# A minibinder against 4-hydroxybenzoyl-CoA thioesterase

The starting design is a 94-residue minibinder that lays one strand along the extended N-terminal segment of its target, 4-hydroxybenzoyl-CoA thioesterase, and rests its sheet against a target helix and the following loop.

Target: MSTTDTPESPKPASPKPVRRRRKVADSAATPPAPPAAPAAAEATPESSPAPLFTAVLDVRWRDLDAFNHVNNSNYLTYLEEARLQWLSHVPGPWFGDHAMPVMAATQLNYRRPIEWPTQLHVELFCERVGNTSMTITHRIVDATDASRCYCDGNVVMVWMDPSSGKPVPLPEAIRSAVA

Starting design: GSLKEFSIYLEIKRFPDPENPNDYEEVEVEMEYPAEGEELSKEEVKDILRIALKAIFGLSDIEIFLMRAGEYYFAYVVDSDGRVYMVFVRIEFQ

Backbone model:
Amino acid sequence: MSTTDTPESPKPASPKPVRRRRKVADSAATPPAPPAAPAAAEATPESSPAPLFTAVLDVRWRDLDAFNHVNNSNYLTYLEEARLQWLSHVPGPWFGDHAMPVMAATQLNYRRPIEWPTQLHVELFCERVGNTSMTITHRIVDATDASRCYCDGNVVMVWMDPSSGKPVPLPEAIRSAVA
Amino acid sequence: GSLKEFSIYLEIKRFPDPENPNDYEEVEVEMEYPAEGEELSKEEVKDILRIALKAIFGLSDIEIFLMRAGEYYFAYVVDSDGRVYMVFVRIEFQ
Repeated sequence: MSTTDTPESPKPASPKPVRRRRKVADSAATPPAPPAAPAAAEATPESSPAPLFTAVLDVRWRDLDAFNHVNNSNYLTYLEEARLQWLSHVPGPWFGDHAMPVMAATQLNYRRPIEWPTQLHVELFCERVGNTSMTITHRIVDATDASRCYCDGNVVMVWMDPSSGKPVPLPEAIRSAVA
Repeated sequence: GSLKEFSIYLEIKRFPDPENPNDYEEVEVEMEYPAEGEELSKEEVKDILRIALKAIFGLSDIEIFLMRAGEYYFAYVVDSDGRVYMVFVRIEFQ
């Protein structure tokens, strides 16, 4: 009965598995695209290409300037957040010790100020796939009205070998995710 | 600083063949991690990864390549058998 039930210093709690899934290629098909934003895809057929990924983000009060407008630097943060959420859904290894993604260029058009409270859909589209790079176009729209666009533009991502500093071919995981 | 409980959410994908992105096991893991300060260090995130991978997969000898991106971490992990794990880490403050 001398087991220490009273912790004298904090210890990490045991990890708790919440979900376990096994994925095996059923037809050697390309892996599914990252999930689109809202379930059911709005049930409307796309008259334009479907997004590669849609992130749903809530504007935080701390994101605002003194005029109840999201600071321009946070638009880049929202776009980075969306790309990172997309990458988290890419099934294969999309980086490693020989291939690291870097942002080579970005272009933004600020269409409307974003105020608080606002829920955003950040839509990503694959525009171009090169040997060592890819171009993602993006839009930041209102979650309740896709015609209300706050920002659009693009980003160029390049995969680099960190040890040599030279570009490398896109990882197969990335080519599969955007195919 | 004060000691805080950080809520940690991990999405772990294990790839027996890293050239085949369609063949993987995925485990979603939640854990609490006590630490001082407003955010976790890279060393603390590596500690979290070692704890989680040991508990879920029994690993004890791993190589971790950690990338911090905004408020997230991504890890490329290789075990002693050459298996690859891709881990996405989300951290929430209390």

The structures are predictions, and every statement about binding is computed from their interfaces rather than measured.

The binder's second strand, from Tyr24 to Pro34, runs antiparallel to target Pro10 through Lys23, pairing backbones and offering glutamates to target Arg19, Arg20 and Arg21. On the sheet, binder Met67, Tyr72 and Phe74 cover target Leu84, Trp94 and Phe95. Each mutant is made from the best binder so far, called the reference, and compared with it.

## Asn22 to Gly, Glu32 to Phe

Asn22 and Glu32 form backbone hydrogen bonds at opposite ends of the strand pairing, with target Ala25 and Ala13. The mutant is predicted to bind worse and is dropped. It has no reliable pose, so contacts cannot explain the loss, though glycine may loosen the loop.

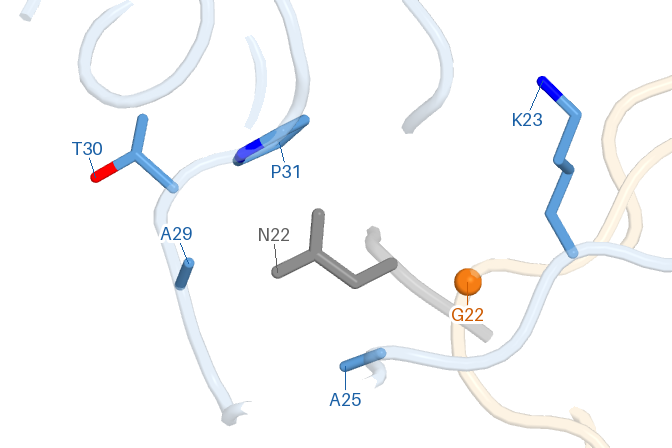
Asn22 to Gly, overlaid on the reference pose, with the old side chain gray, the new residue orange and target residues including Lys23 and Ala25 blue. The close-ups each come from a single predicted structure, whose polar contacts are dashed; the text counts only contacts that most of the models share.

## Val29 to Trp, Glu30 to Gln

In mid-strand, Val29 touches target Pro15, while Glu30 pairs with target Lys16 and leans on Val18. Predicted binding is essentially unchanged, and the reference stays. The tryptophan reaches target Pro17, but backbone bonds to target Lys16 and Lys23 disappear, perhaps offsetting the new packing.

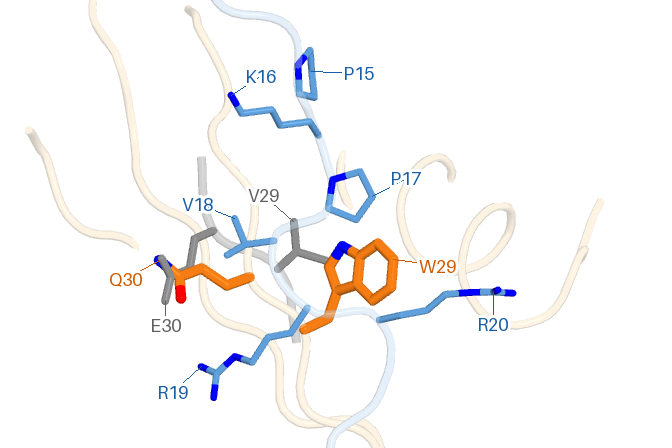
Val29 to Trp and Glu30 to Gln beside target Pro15 through Arg20.

## Phe88 to His

Binder Phe88, on the fifth strand, lies against Ser88 of the target helix. Histidine makes little difference to predicted binding and is not kept. It only grazes target Glu81, while binder Lys13 gains a hydrogen bond to target Ser88. The phenyl ring seems dispensable.

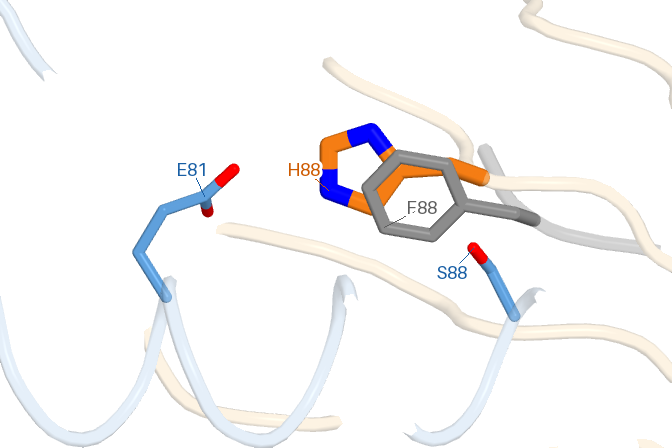
Phe88 to His with target Glu81 and Ser88.

## Pro21 to Ser, Tyr76 to Gln

Pro21, in a loop, brushes target Pro91, Gly92 and Ser176; Tyr76, on the fourth strand, rests on target Phe95 and Gly96. The pair is predicted to improve binding and enters the reference. Ser21 remains marginal, whereas Gln76 hydrogen-bonds to the backbone of target Phe95. An amide plausibly suits this loop's available peptide groups, although neither mutation is tested alone.

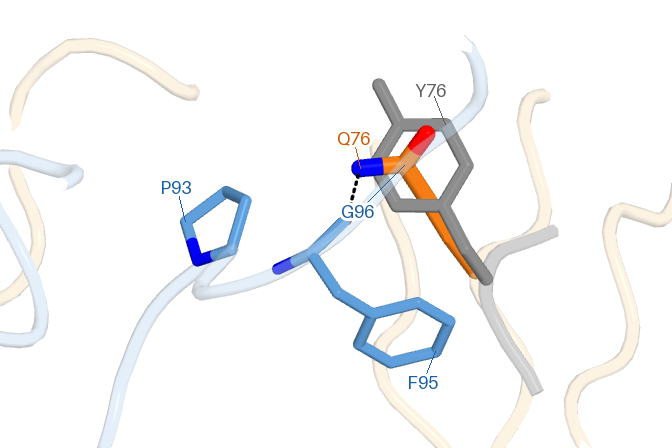
Tyr76 to Gln with target Pro93, Phe95 and Gly96.

## Val27 to Ile, Phe74 to Tyr

Val27 contacts target Arg20, and Phe74, on the fourth strand, sits among target Ser88, Trp94 and Phe95. This mutant is predicted to bind far worse and is discarded. No dependable pose emerges. A hydroxyl may be hard to bury among the target's aromatic rings, but the larger isoleucine could also contribute.

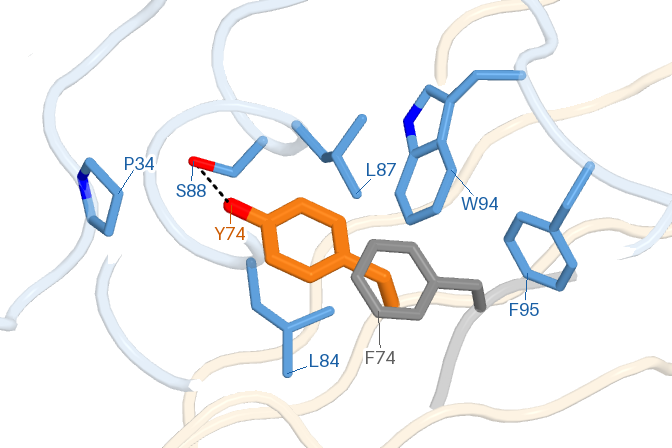
Phe74 to Tyr with target Leu84, Leu87, Ser88, Trp94 and Phe95.

## Glu32 to Met, Phe88 to Leu

In the current reference, Glu32 hardly reaches target Ala13, and Phe88 still meets target Ser88. The mutant is predicted to bind better, and both mutations carry forward. Met32 restores the backbone bond to target Ala13, and Leu88 settles against target Leu84. Firmer strand pairing, a better aliphatic fit, or both may be responsible.

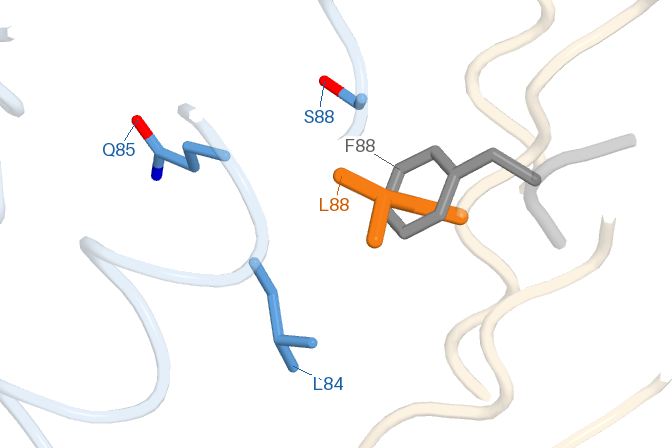
Phe88 to Leu with target Leu84, Gln85 and Ser88.

## Leu88 to Ile

Leu88, which touches target Leu84, is exchanged for its isomer. This single mutation is predicted to improve binding greatly and is retained. Ile88 spans target Leu84, Gln85 and Ser88; elsewhere, binder Phe65 and Val78 gain contact with target Pro93, and binder Tyr72 with target Thr77. Branching nearer the backbone favors strand geometry and probably seats the sheet more snugly on the helix.

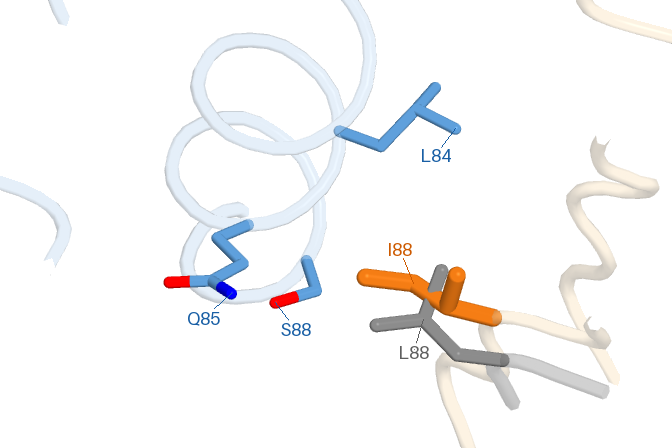
Leu88 to Ile with target Leu84, Gln85 and Ser88.

## Leu3 to His, Phe74 to Val

Leu3, on the first strand, skims target Pro10, while Phe74 now nestles among target Leu84, Leu87, Ser88, Trp94 and Phe95. The pair is predicted to impair binding severely and is rejected. His3 finds no lasting partner, and Val74 falls short of target Leu87 and Ser88. An underfilled hydrophobic pocket is the likelier cause, though it is not isolated.

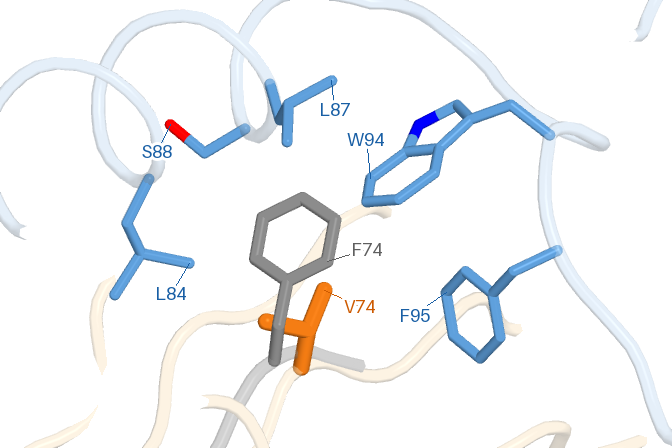
Phe74 to Val with target Leu84, Leu87, Ser88, Trp94 and Phe95.

## Glu26 to Trp, Ala55 to Leu, Phe74 to Asn, Glu92 to Ala

Glu26 pairs with the backbone of target Arg21, Ala55 in the binder helix touches target Pro15, Phe74 fills its pocket, and Glu92 forms a salt bridge with target Arg62. Predicted binding is far worse, so the reference stands. The mutant cannot be placed with confidence. A small polar residue in the pocket and reduced charge complementarity are both plausible causes.

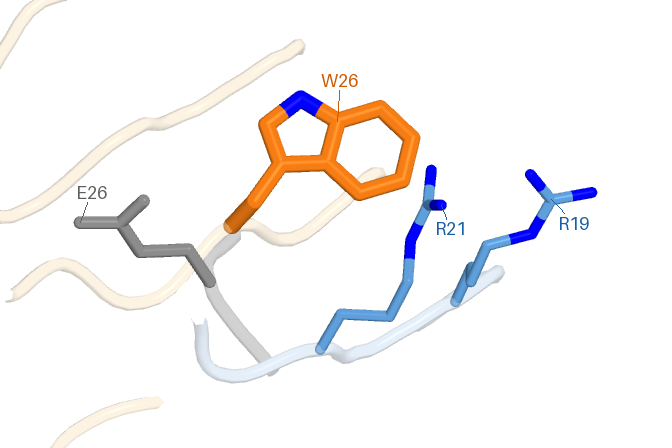
Glu26 to Trp with target Arg19 and Arg21.

## Gly70 to Arg, Gln76 to Glu

The loop backbone at Gly70 bonds to target Glu80, and Gln76 bonds to the backbone of target Trp94 and Phe95. The mutant is predicted to bind much worse and is set aside. Arg70 gains salt bridges to target Glu80 and Glu81 but approaches target Arg60. Glu76 loses the backbone bonds and sits near target Asp97. Like-charge repulsion and the missing amide donor probably outweigh the new ion pairs.

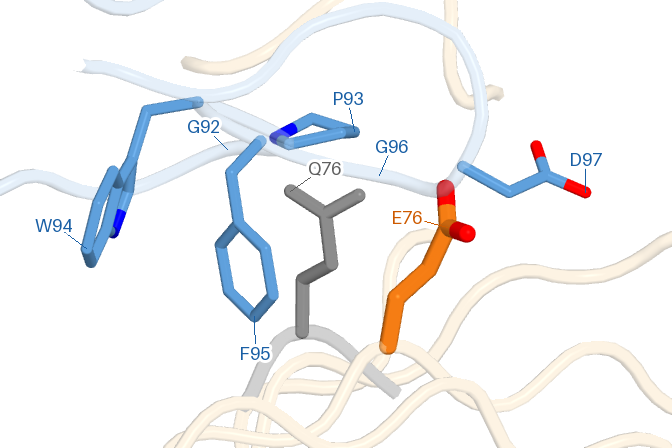
Gln76 to Glu with target Gly92 through Asp97.

## Pro34 to Glu, Glu71 to Arg

Pro34 lies along target Pro10, Lys11 and Pro12, and loop residue Glu71 hydrogen-bonds to target Thr77. The mutant is predicted to bind about equally well and is not adopted. Glu34 retains only target Pro10, and Arg71 comes near target Arg60. These apparent penalties cost little, perhaps because both sites are peripheral.

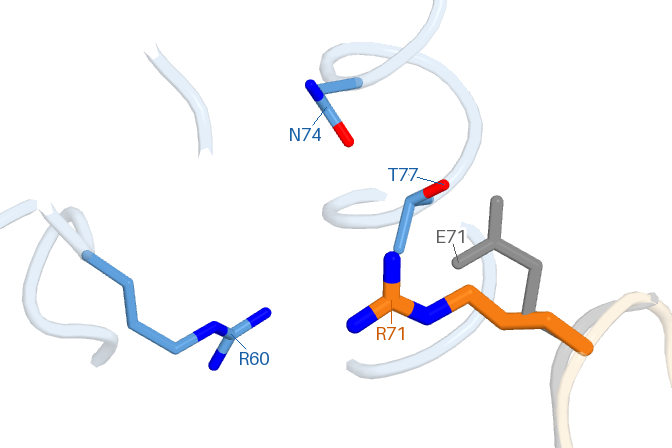
Glu71 to Arg with target Arg60, Asn74 and Thr77.

## Tyr24 to Gln, Ala55 to Asp, Ile88 to Val, Arg90 to Met

Tyr24 engages target Lys23 and His89, Ala55 meets target Pro15, Ile88 covers the target helix, and Arg90 lies near target Arg60 and Arg62. Together the mutations are predicted to impair binding heavily, and none is kept. Without a credible pose the cause is uncertain, but a charge beside target Pro15 or reduced packing at binder positions 24 and 88 could outweigh any relief from repulsion.

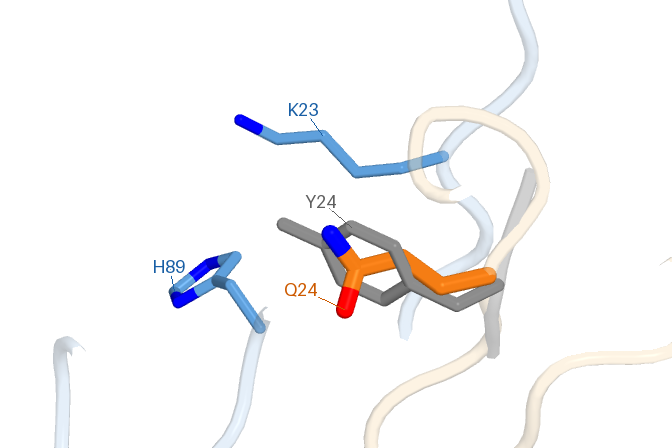
Tyr24 to Gln, overlaid on the reference pose, with target Lys23 and His89.

## Ser21 to Pro, Phe65 to Tyr, Ala69 to Phe, Met86 to Asn

Ser21 touches target Pro91. On the third strand, Phe65 meets target Pro93 and Phe95, and Ala69 meets target Glu80 and Leu84. Met86, on the fifth, lies against target Ser88, Pro91, Gly92 and Trp94. The mutant is predicted to bind better and becomes the reference.

Pro21 and Tyr65 keep the same partners. Phe69 extends to target Leu87, Asn86 hydrogen-bonds to the backbone of target Ser88 and Val90, and binder Gln76 also gains a bond to that valine. Fuller hydrophobic cover and polar partners for the helix end may both help, though their shares cannot be separated.

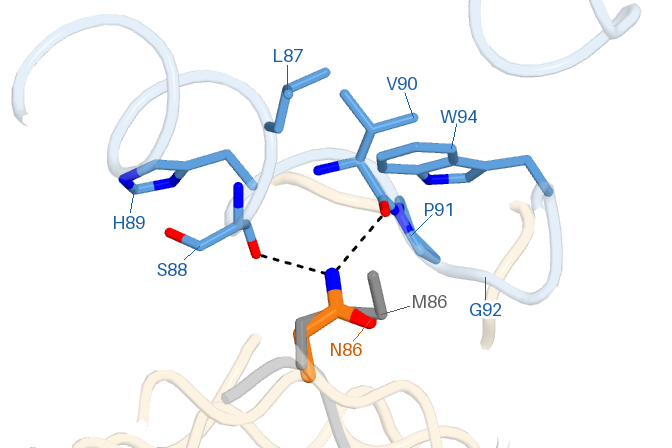
Met86 to Asn with target Leu87 through Gly92 and Trp94.

## Lys13 to His, Ile56 to Phe

Lys13, on the first strand, bonds to target Ser88 and touches His89; Ile56, in the binder helix, contacts target Pro17. The pair is predicted to impair binding sharply and is dropped. His13 still bonds to target Ser88, and Phe56 spreads over target Pro15 through Pro17. Contacts from binder Pro21, Ala52 and Tyr65 to target prolines vanish, but this exchange does not clearly explain so large a loss.

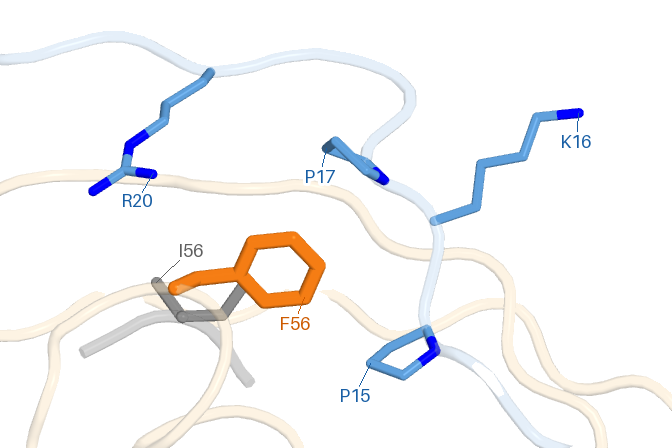
Ile56 to Phe with target Pro15, Lys16, Pro17 and Arg20.

## Glu71 to Leu

Glu71 now makes only glancing contact with target Thr77 and Glu80. Leucine leaves predicted binding about level, and the reference is unchanged. Its contact is equally faint, consistent with a tolerant position at the rim.

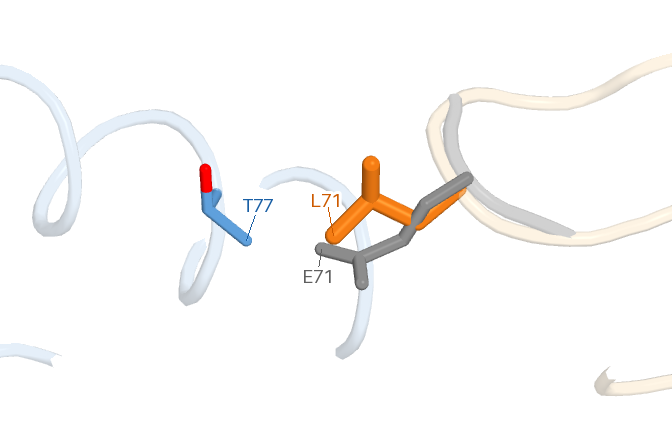
Glu71 to Leu with target Thr77.

## Glu5 to Met, Pro34 to Glu, Ala52 to Gln, Gln76 to Met

Glu5 has no consistent target partner, Pro34 lines target Pro10 through Pro12, Ala52 touches target Pro15, and Gln76 bonds to the backbone of target Val90 and Trp94. This mutant is predicted to bind worse and is not retained. The pose shifts, with Met5, Glu34 and Gln52 making no stable contact. Met76 touches target Pro93 and Phe95 without hydrogen bonds. Losing those bonds along with the proline packing may account for the decline.

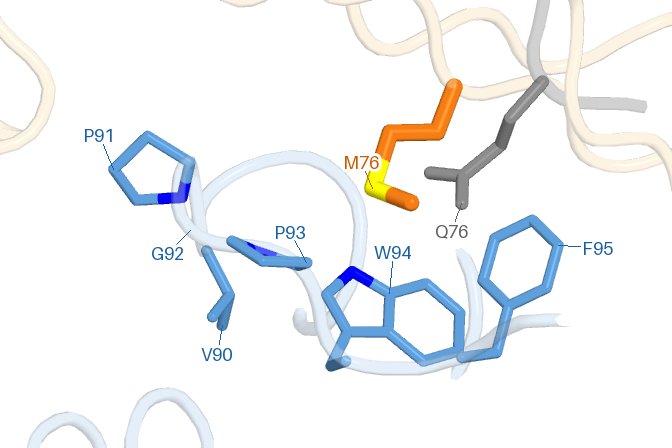
Gln76 to Met with target Val90 through Phe95.

## The resulting design and what the target favors

The best design carries Glu32 to Met, Phe65 to Tyr, Ala69 to Phe, Tyr76 to Gln, Met86 to Asn and Phe88 to Ile, with Pro21 restored. It is predicted to bind far better than the starting design, and its interface is modelled with confidence.

Final design: GSLKEFSIYLEIKRFPDPENPNDYEEVEVEMMYPAEGEELSKEEVKDILRIALKAIFGLSDIEIYLMRFGEYYFAQVVDSDGRVYNVIVRIEFQ

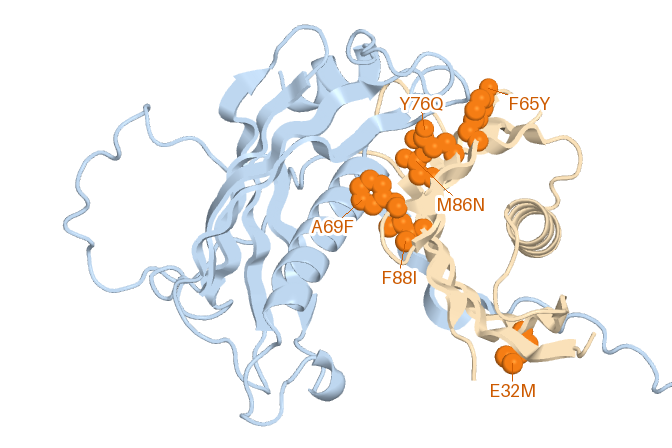
The final complex, with the target pale blue, the binder pale orange and side chains that differ from the start as orange spheres.

The predictions favor a binder strand, positions 24 to 34, that pairs with the target's N-terminal segment and meets its arginines with glutamates. Around target Leu84, they favor closely fitted hydrophobic side chains: binder Phe74, Phe69 and Ile88, the last being the only gain traced to a single mutation. Where the target helix turns into a loop, they favor neutral amides, binder Gln76 and Asn86, that can bond to the backbone.

Binder position 71 appears tolerant. The changes to avoid, all inferred from combined mutations, are smaller or more polar residues at binder position 74, loss of the amide at 76, and added bulk or charge at 52, 55 and 56, which face the target's prolines.